The target was Large ribosomal subunit protein bL12 C-terminal domain-containing protein.

Target sequence: MEGEYFALVCDGVPILVVLTDTGPNLLEAVKVVSRHTGLSLWHSKLLLGDLPATLLDDVTGDRAERLITDLRTVGAAAEIRYR

Starting antibody Fv, with heavy (H:) and light (L:) chains each numbered sequentially: VH: EVKLEESGGGLVQPGGSMKLSCAASGFTFSNYEMDWVRQSPEKGLEWVAEILQKSVNYAIHYAESVKGRFTVSRDDSKSSVYLQMNSLRAEDTGIYYCSGVDGPYWGQGTLVTVSA VL: QVVLTQSPGIMSASPGEKVTITCSASSSVDFMYWFQQKPGTSPKLWIYSTSDLASGVPARFRGSGSGTSYSLTISRMEAEDAATYYCQQHDKFIRTFGGGTKLEIK

All structures and binding outcomes here were predictions, with no experimental measurements behind them.

## Variant 1: H:Glu50Asn

H:Glu50, in CDR-H2, hydrogen-bonded to and lay against the target's His43. With Asn there, the complex was predicted to form about as readily as with the parent sequence, which was kept. Asn made no lasting contact, and L:His90 lost its hydrogen bond to target Ser40. The contacts did not explain why these losses were tolerated.

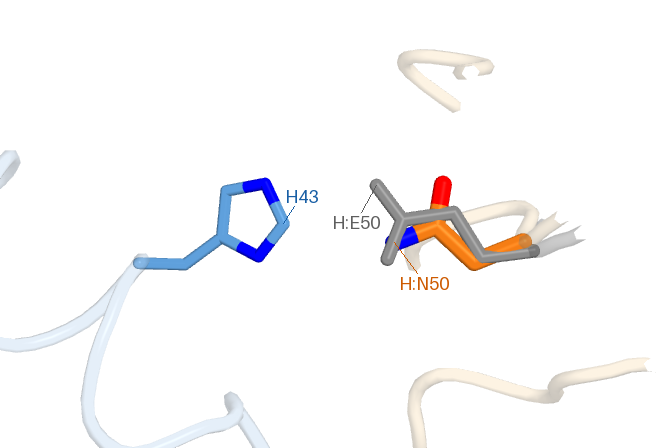
H:Glu50Asn near target His43, with the old side chain in gray, the new one in orange and the target in blue. Only one of the repeated predictions is pictured each time, with dashes for its possible hydrogen bonds; only those that persist from model to model count as bonds in the text.

## Variant 2: L:Phe93Tyr

L:Phe93, in CDR-L3, rested on target His43. The Tyr complex was predicted to be about as tight as that of the parent sequence, and the mutation was dropped. Tyr only grazed target Trp42 and His43, its hydroxyl apparently finding no partner.

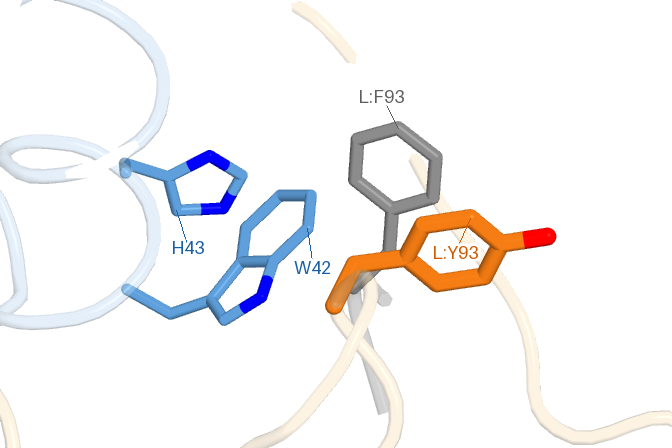
L:Phe93Tyr near target Trp42 and His43.

## Variant 3: H:Asn31Glu

H:Asn31, in CDR-H1, only brushed target Thr37, Gly38 and Arg63. The Glu form performed better in prediction and became the parent sequence. It formed a salt bridge with Arg63, probably because the longer, negatively charged side chain could reach and complement the arginine.

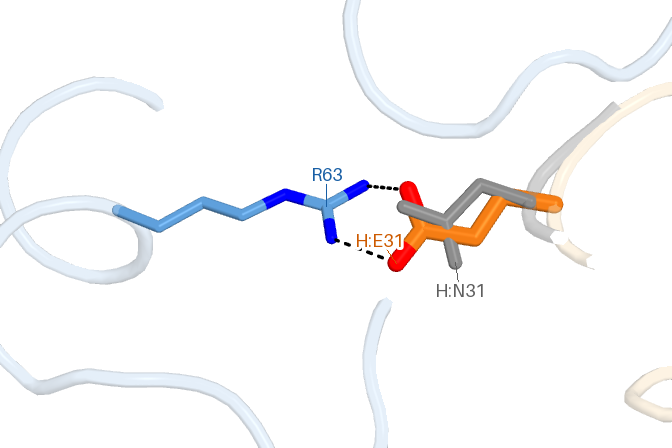
H:Asn31Glu near target Arg63.

## Variant 4: H:Asn57Asp

H:Asn57, in CDR-H2, had no consistent contact with the target. With Asp, the complex was expected to form about as readily, so the parent sequence stood. Asp made no steady contact either, suggesting that the added charge had nothing to pair with.

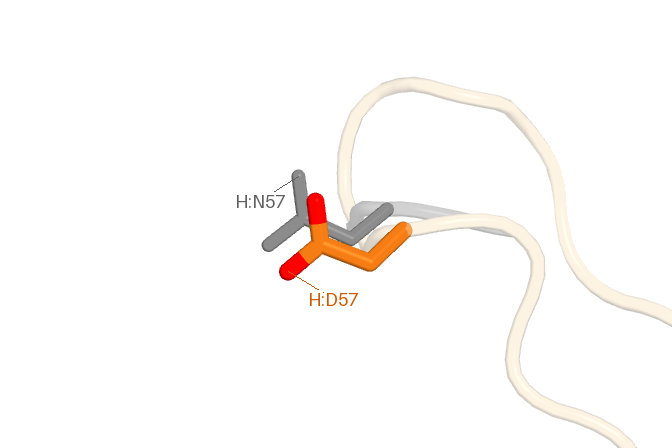
H:Asn57Asp, with no target residue close enough to show.

## Variant 5: L:His90Tyr

L:His90, in CDR-L3, hydrogen-bonded to target Ser40 and leaned on Trp42. The Tyr complex was predicted to be looser and was set aside. Tyr touched Ser40, Trp42 and His43, but hydrogen-bonded to His43 instead of Ser40, while H:Glu33 lost its backbone bond to target Gly38. The larger ring may have disturbed the fit around this target loop.

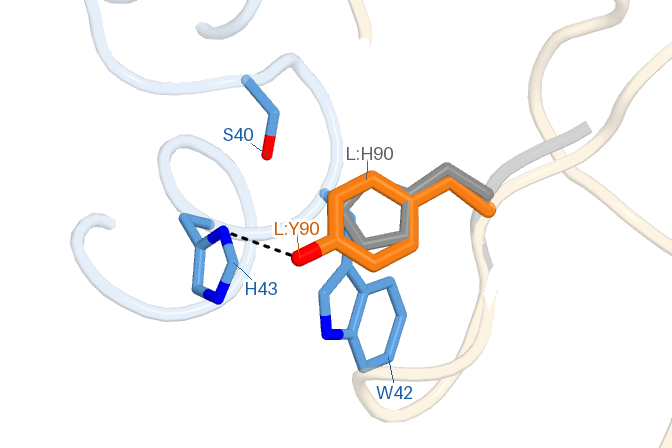
L:His90Tyr near target Ser40, Trp42 and His43.

## Variant 6: L:Ser49Asn

L:Ser49, in CDR-L2, sat against target Lys31. The Asn form performed worse than the parent sequence in prediction and was not kept. Asn touched both Lys31 and target Leu41, but the salt bridge from L:Asp52 to Lys31 disappeared. The extra bulk possibly crowded the lysine away from its partner.

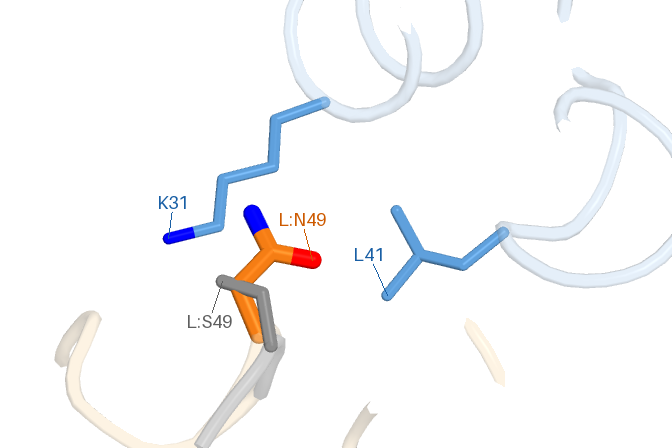
L:Ser49Asn near target Lys31 and Leu41.

## Variant 7: H:Glu33Lys

H:Glu33, in CDR-H1, made a backbone-to-backbone hydrogen bond with target Gly38, bonded to the backbone and side chain of Ser40, and lay against Leu39, Ser40 and His43. With Lys, the complex was predicted to form far less readily, and the mutation was rejected. Lys held none of these contacts, and H:Leu52 came away from His43. An amine cannot accept hydrogen bonds as a carboxylate does, which probably undid the hold on Ser40.

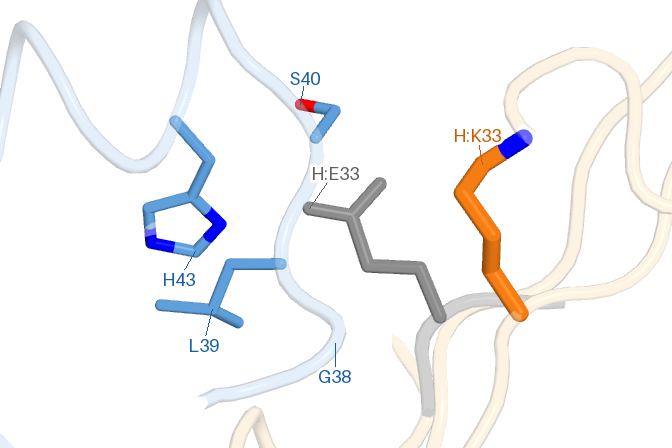
H:Glu33Lys near target Gly38, Leu39, Ser40 and His43.

## Variant 8: H:Glu31Leu

H:Glu31 formed the salt bridge with target Arg63. The Leu complex was computed to be looser than that of the parent sequence, so Glu stayed. Like the original Asn, Leu merely skimmed target Thr37, Gly38 and Arg63, supporting the idea that charge mattered here.

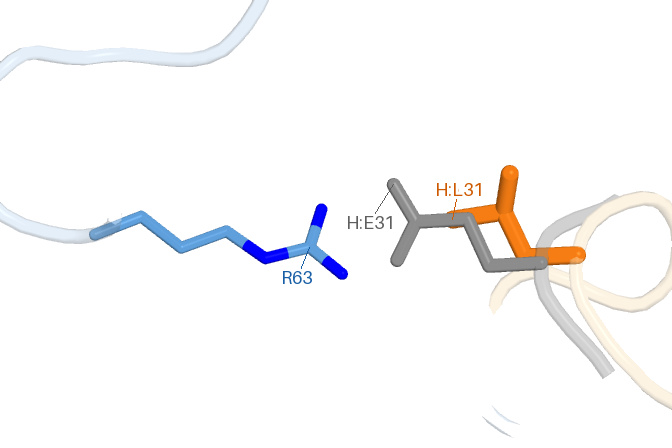
H:Glu31Leu near target Arg63.

## Variant 9: H:Leu52Ser

H:Leu52, in CDR-H2, rested against target His43. In prediction the Ser form performed on a par with the parent sequence, which was retained. Ser scarcely reached target Leu39 or His43, and several nearby hydrogen bonds were lost. However, H:Glu33 gained one to His43 and H:Val56 settled against that residue, perhaps compensating.

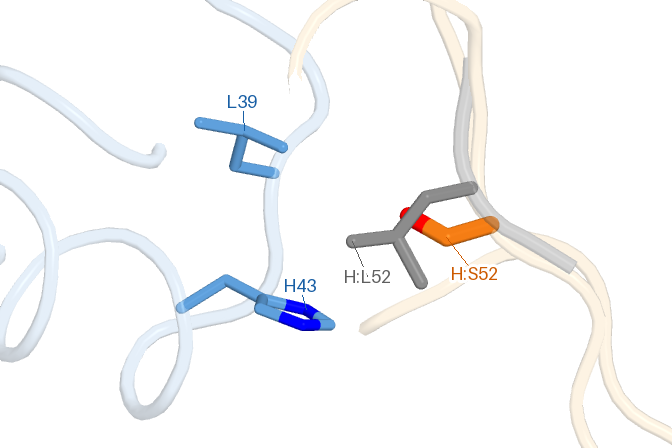
H:Leu52Ser near target Leu39 and His43.

## Variant 10: L:Phe93Asn

In the current parent sequence, L:Phe93 touched target His43 and Leu46. With Asn, the complex was predicted to form more readily, and this became the new parent sequence. Asn stayed against His43 and hydrogen-bonded to target Trp42, although H:Glu33 lost its backbone bond to Gly38. The short amide apparently placed a polar group where neither Phe nor Tyr could.

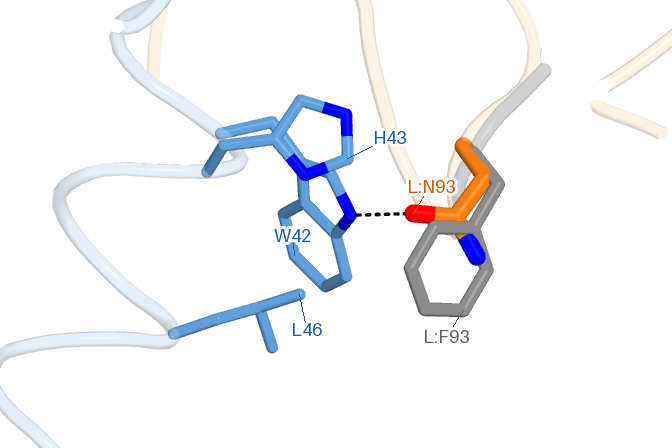
L:Phe93Asn near target Trp42, His43 and Leu46.

## Variant 11: H:Asn57Asp

H:Asn57 still had no stable target contact when this mutation was repeated on the updated parent sequence. The predicted complex was again about equally tight, and Asn stayed. Asp likewise remained without a partner, consistent with a position outside the interface.

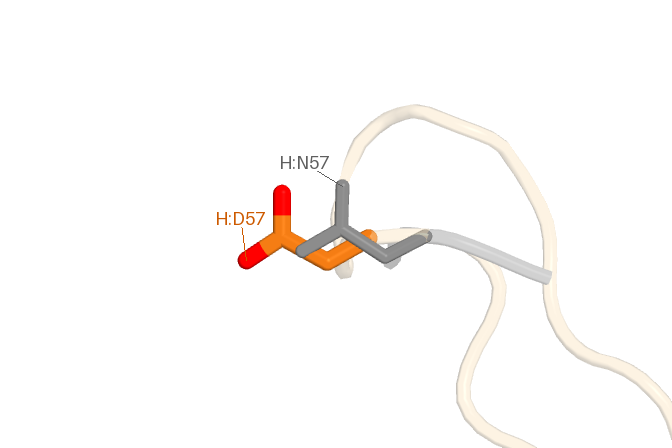
H:Asn57Asp in the updated parent sequence, with no target residue within drawing range.

## Variant 12: H:Glu50Leu

H:Glu50 still lay against target His43 and hydrogen-bonded to it. The Leu form performed far worse in prediction and was discarded. Leu made no lasting contact, the H:Glu31 salt bridge to target Arg63 broke, and H:Glu33 lost its hold on Leu39 and the Ser40 backbone. A hydrophobic side chain in this polar cluster may have unsettled the neighboring CDR-H1.

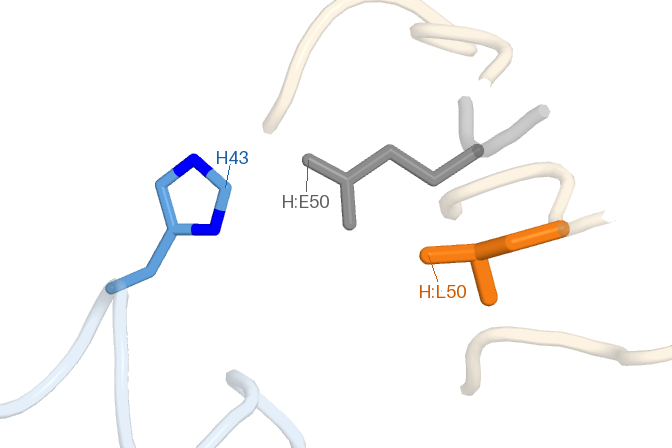
H:Glu50Leu near target His43.

## Variant 13: H:Glu50Ser

The same His43-binding glutamate was next changed to Ser. The complex was expected to form less readily, so the parent sequence remained. Ser was probably too short to reach the target. H:Glu33 and L:Asn93 gained hydrogen bonds to His43, but H:Glu33 no longer nestled against Leu39 or His43, and the exchange apparently fell short.

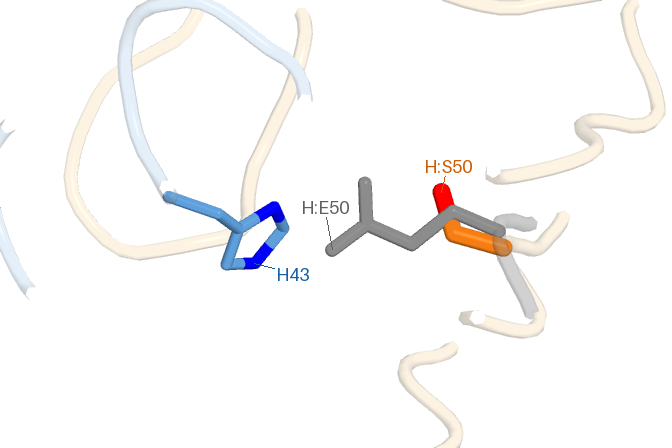
H:Glu50Ser near target His43.

## Variant 14: H:Glu50Thr

Thr then replaced H:Glu50, the partner of target His43. The complex was predicted to be looser, and Glu was kept. Thr made no steady contact and nothing else shifted, pointing to the lost His43 interaction as the cost. Asn had lost it too without a clear penalty, though in an earlier parent sequence, so that bond was probably only part of the explanation.

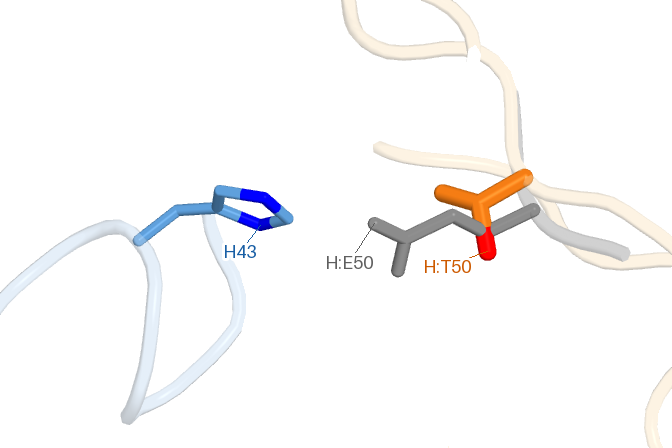
H:Glu50Thr near target His43.

## Variant 15: L:Tyr48Trp

L:Tyr48, a framework residue beside CDR-L2, had no persistent target contact. The Trp form performed better in prediction and became the parent sequence. Trp lay against target Lys31, Arg35 and Leu41, L:Asp52 gained a salt bridge to Arg35, and H:Glu33 recovered its backbone bond to Gly38. The broad indole likely filled a gap, covering the leucine and the nonpolar stems of the basic residues.

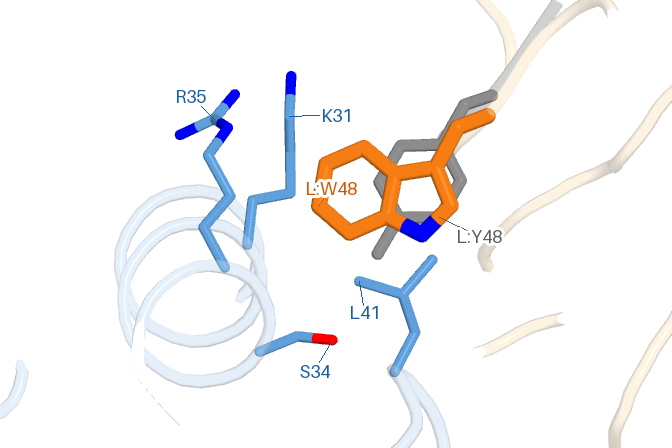
L:Tyr48Trp near target Lys31, Ser34, Arg35 and Leu41.

## Variant 16: L:Phe31Val

L:Phe31, in CDR-L1, covered target Leu27, Val30, Lys31 and Leu41. With Val, the complex was predicted to form about as readily, and the parent sequence was unchanged. Val touched only Leu27, while H:Gln53 gained a hydrogen bond to the target's Gly38 backbone. The contacts did not clearly explain why losing the ring cost so little.

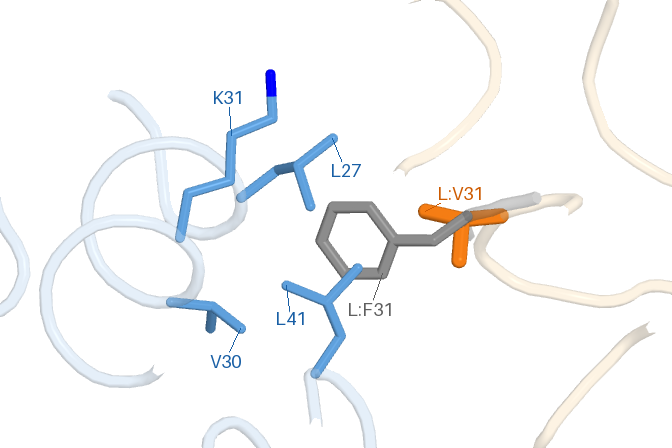
L:Phe31Val near target Leu27, Val30, Lys31 and Leu41.

## Variant 17: H:Tyr32Thr

H:Tyr32, in CDR-H1, leaned on target Gly38. The modelled Thr complex was about as tight as that of the parent sequence, and Tyr was retained. Thr hardly touched Gly38, but H:Val101 moved against it, perhaps standing in for the ring.

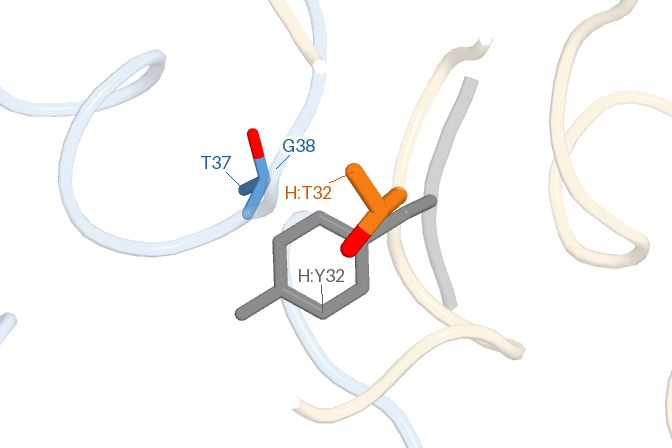
H:Tyr32Thr near target Thr37 and Gly38.

## Final design and what the predictions favored

The best design carried H:Asn31Glu/L:Tyr48Trp/L:Phe93Asn. It was predicted to bind far better than the starting antibody, with a confidently modelled interface.

Final sequence: VH: EVKLEESGGGLVQPGGSMKLSCAASGFTFSEYEMDWVRQSPEKGLEWVAEILQKSVNYAIHYAESVKGRFTVSRDDSKSSVYLQMNSLRAEDTGIYYCSGVDGPYWGQGTLVTVSA VL: QVVLTQSPGIMSASPGEKVTITCSASSSVDFMYWFQQKPGTSPKLWIWSTSDLASGVPARFRGSGSGTSYSLTISRMEAEDAATYYCQQHDKNIRTFGGGTKLEIK

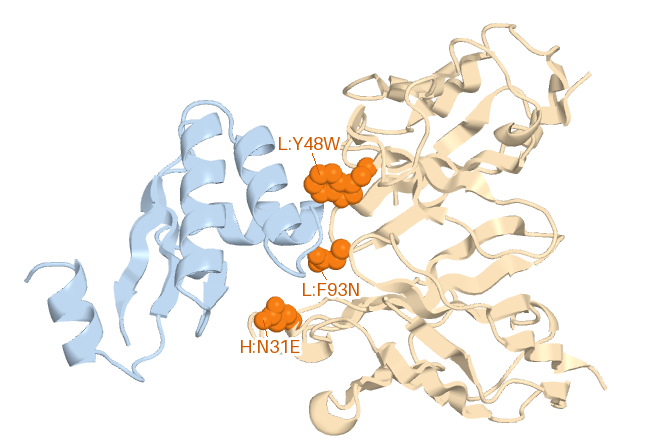
The final complex, with the target in pale blue, the binder in pale orange and the mutated side chains as orange spheres.

At the target's Gly38–Ser40 loop and the adjoining Trp42 and His43, the predictions favored well-placed hydrogen-bonding groups: Glu at H:33 and H:50, His at L:90 and Asn at L:93. The untested H:Asp102 also bonded to the target's Leu41 backbone.

On the target's helices, they favored acidic partners for basic residues, with H:Glu31 facing Arg63 and L:Asp52 facing Lys31 and Arg35. The untested L:Asp30 paired similarly with Lys45. A large aromatic Trp at L:48 suited the patch formed by Lys31, Arg35 and Leu41, alongside a small Ser at L:49. Smaller residues were tolerated at H:32, H:52 and L:31, and Asp at H:57 made little difference.

The mutations most to avoid were Lys at H:33 and Leu at H:50. The predictions also disfavored Ser or Thr at H:50, Leu at H:31, and the bulkier L:Ser49Asn and L:His90Tyr, which touched more of the target but displaced existing polar interactions.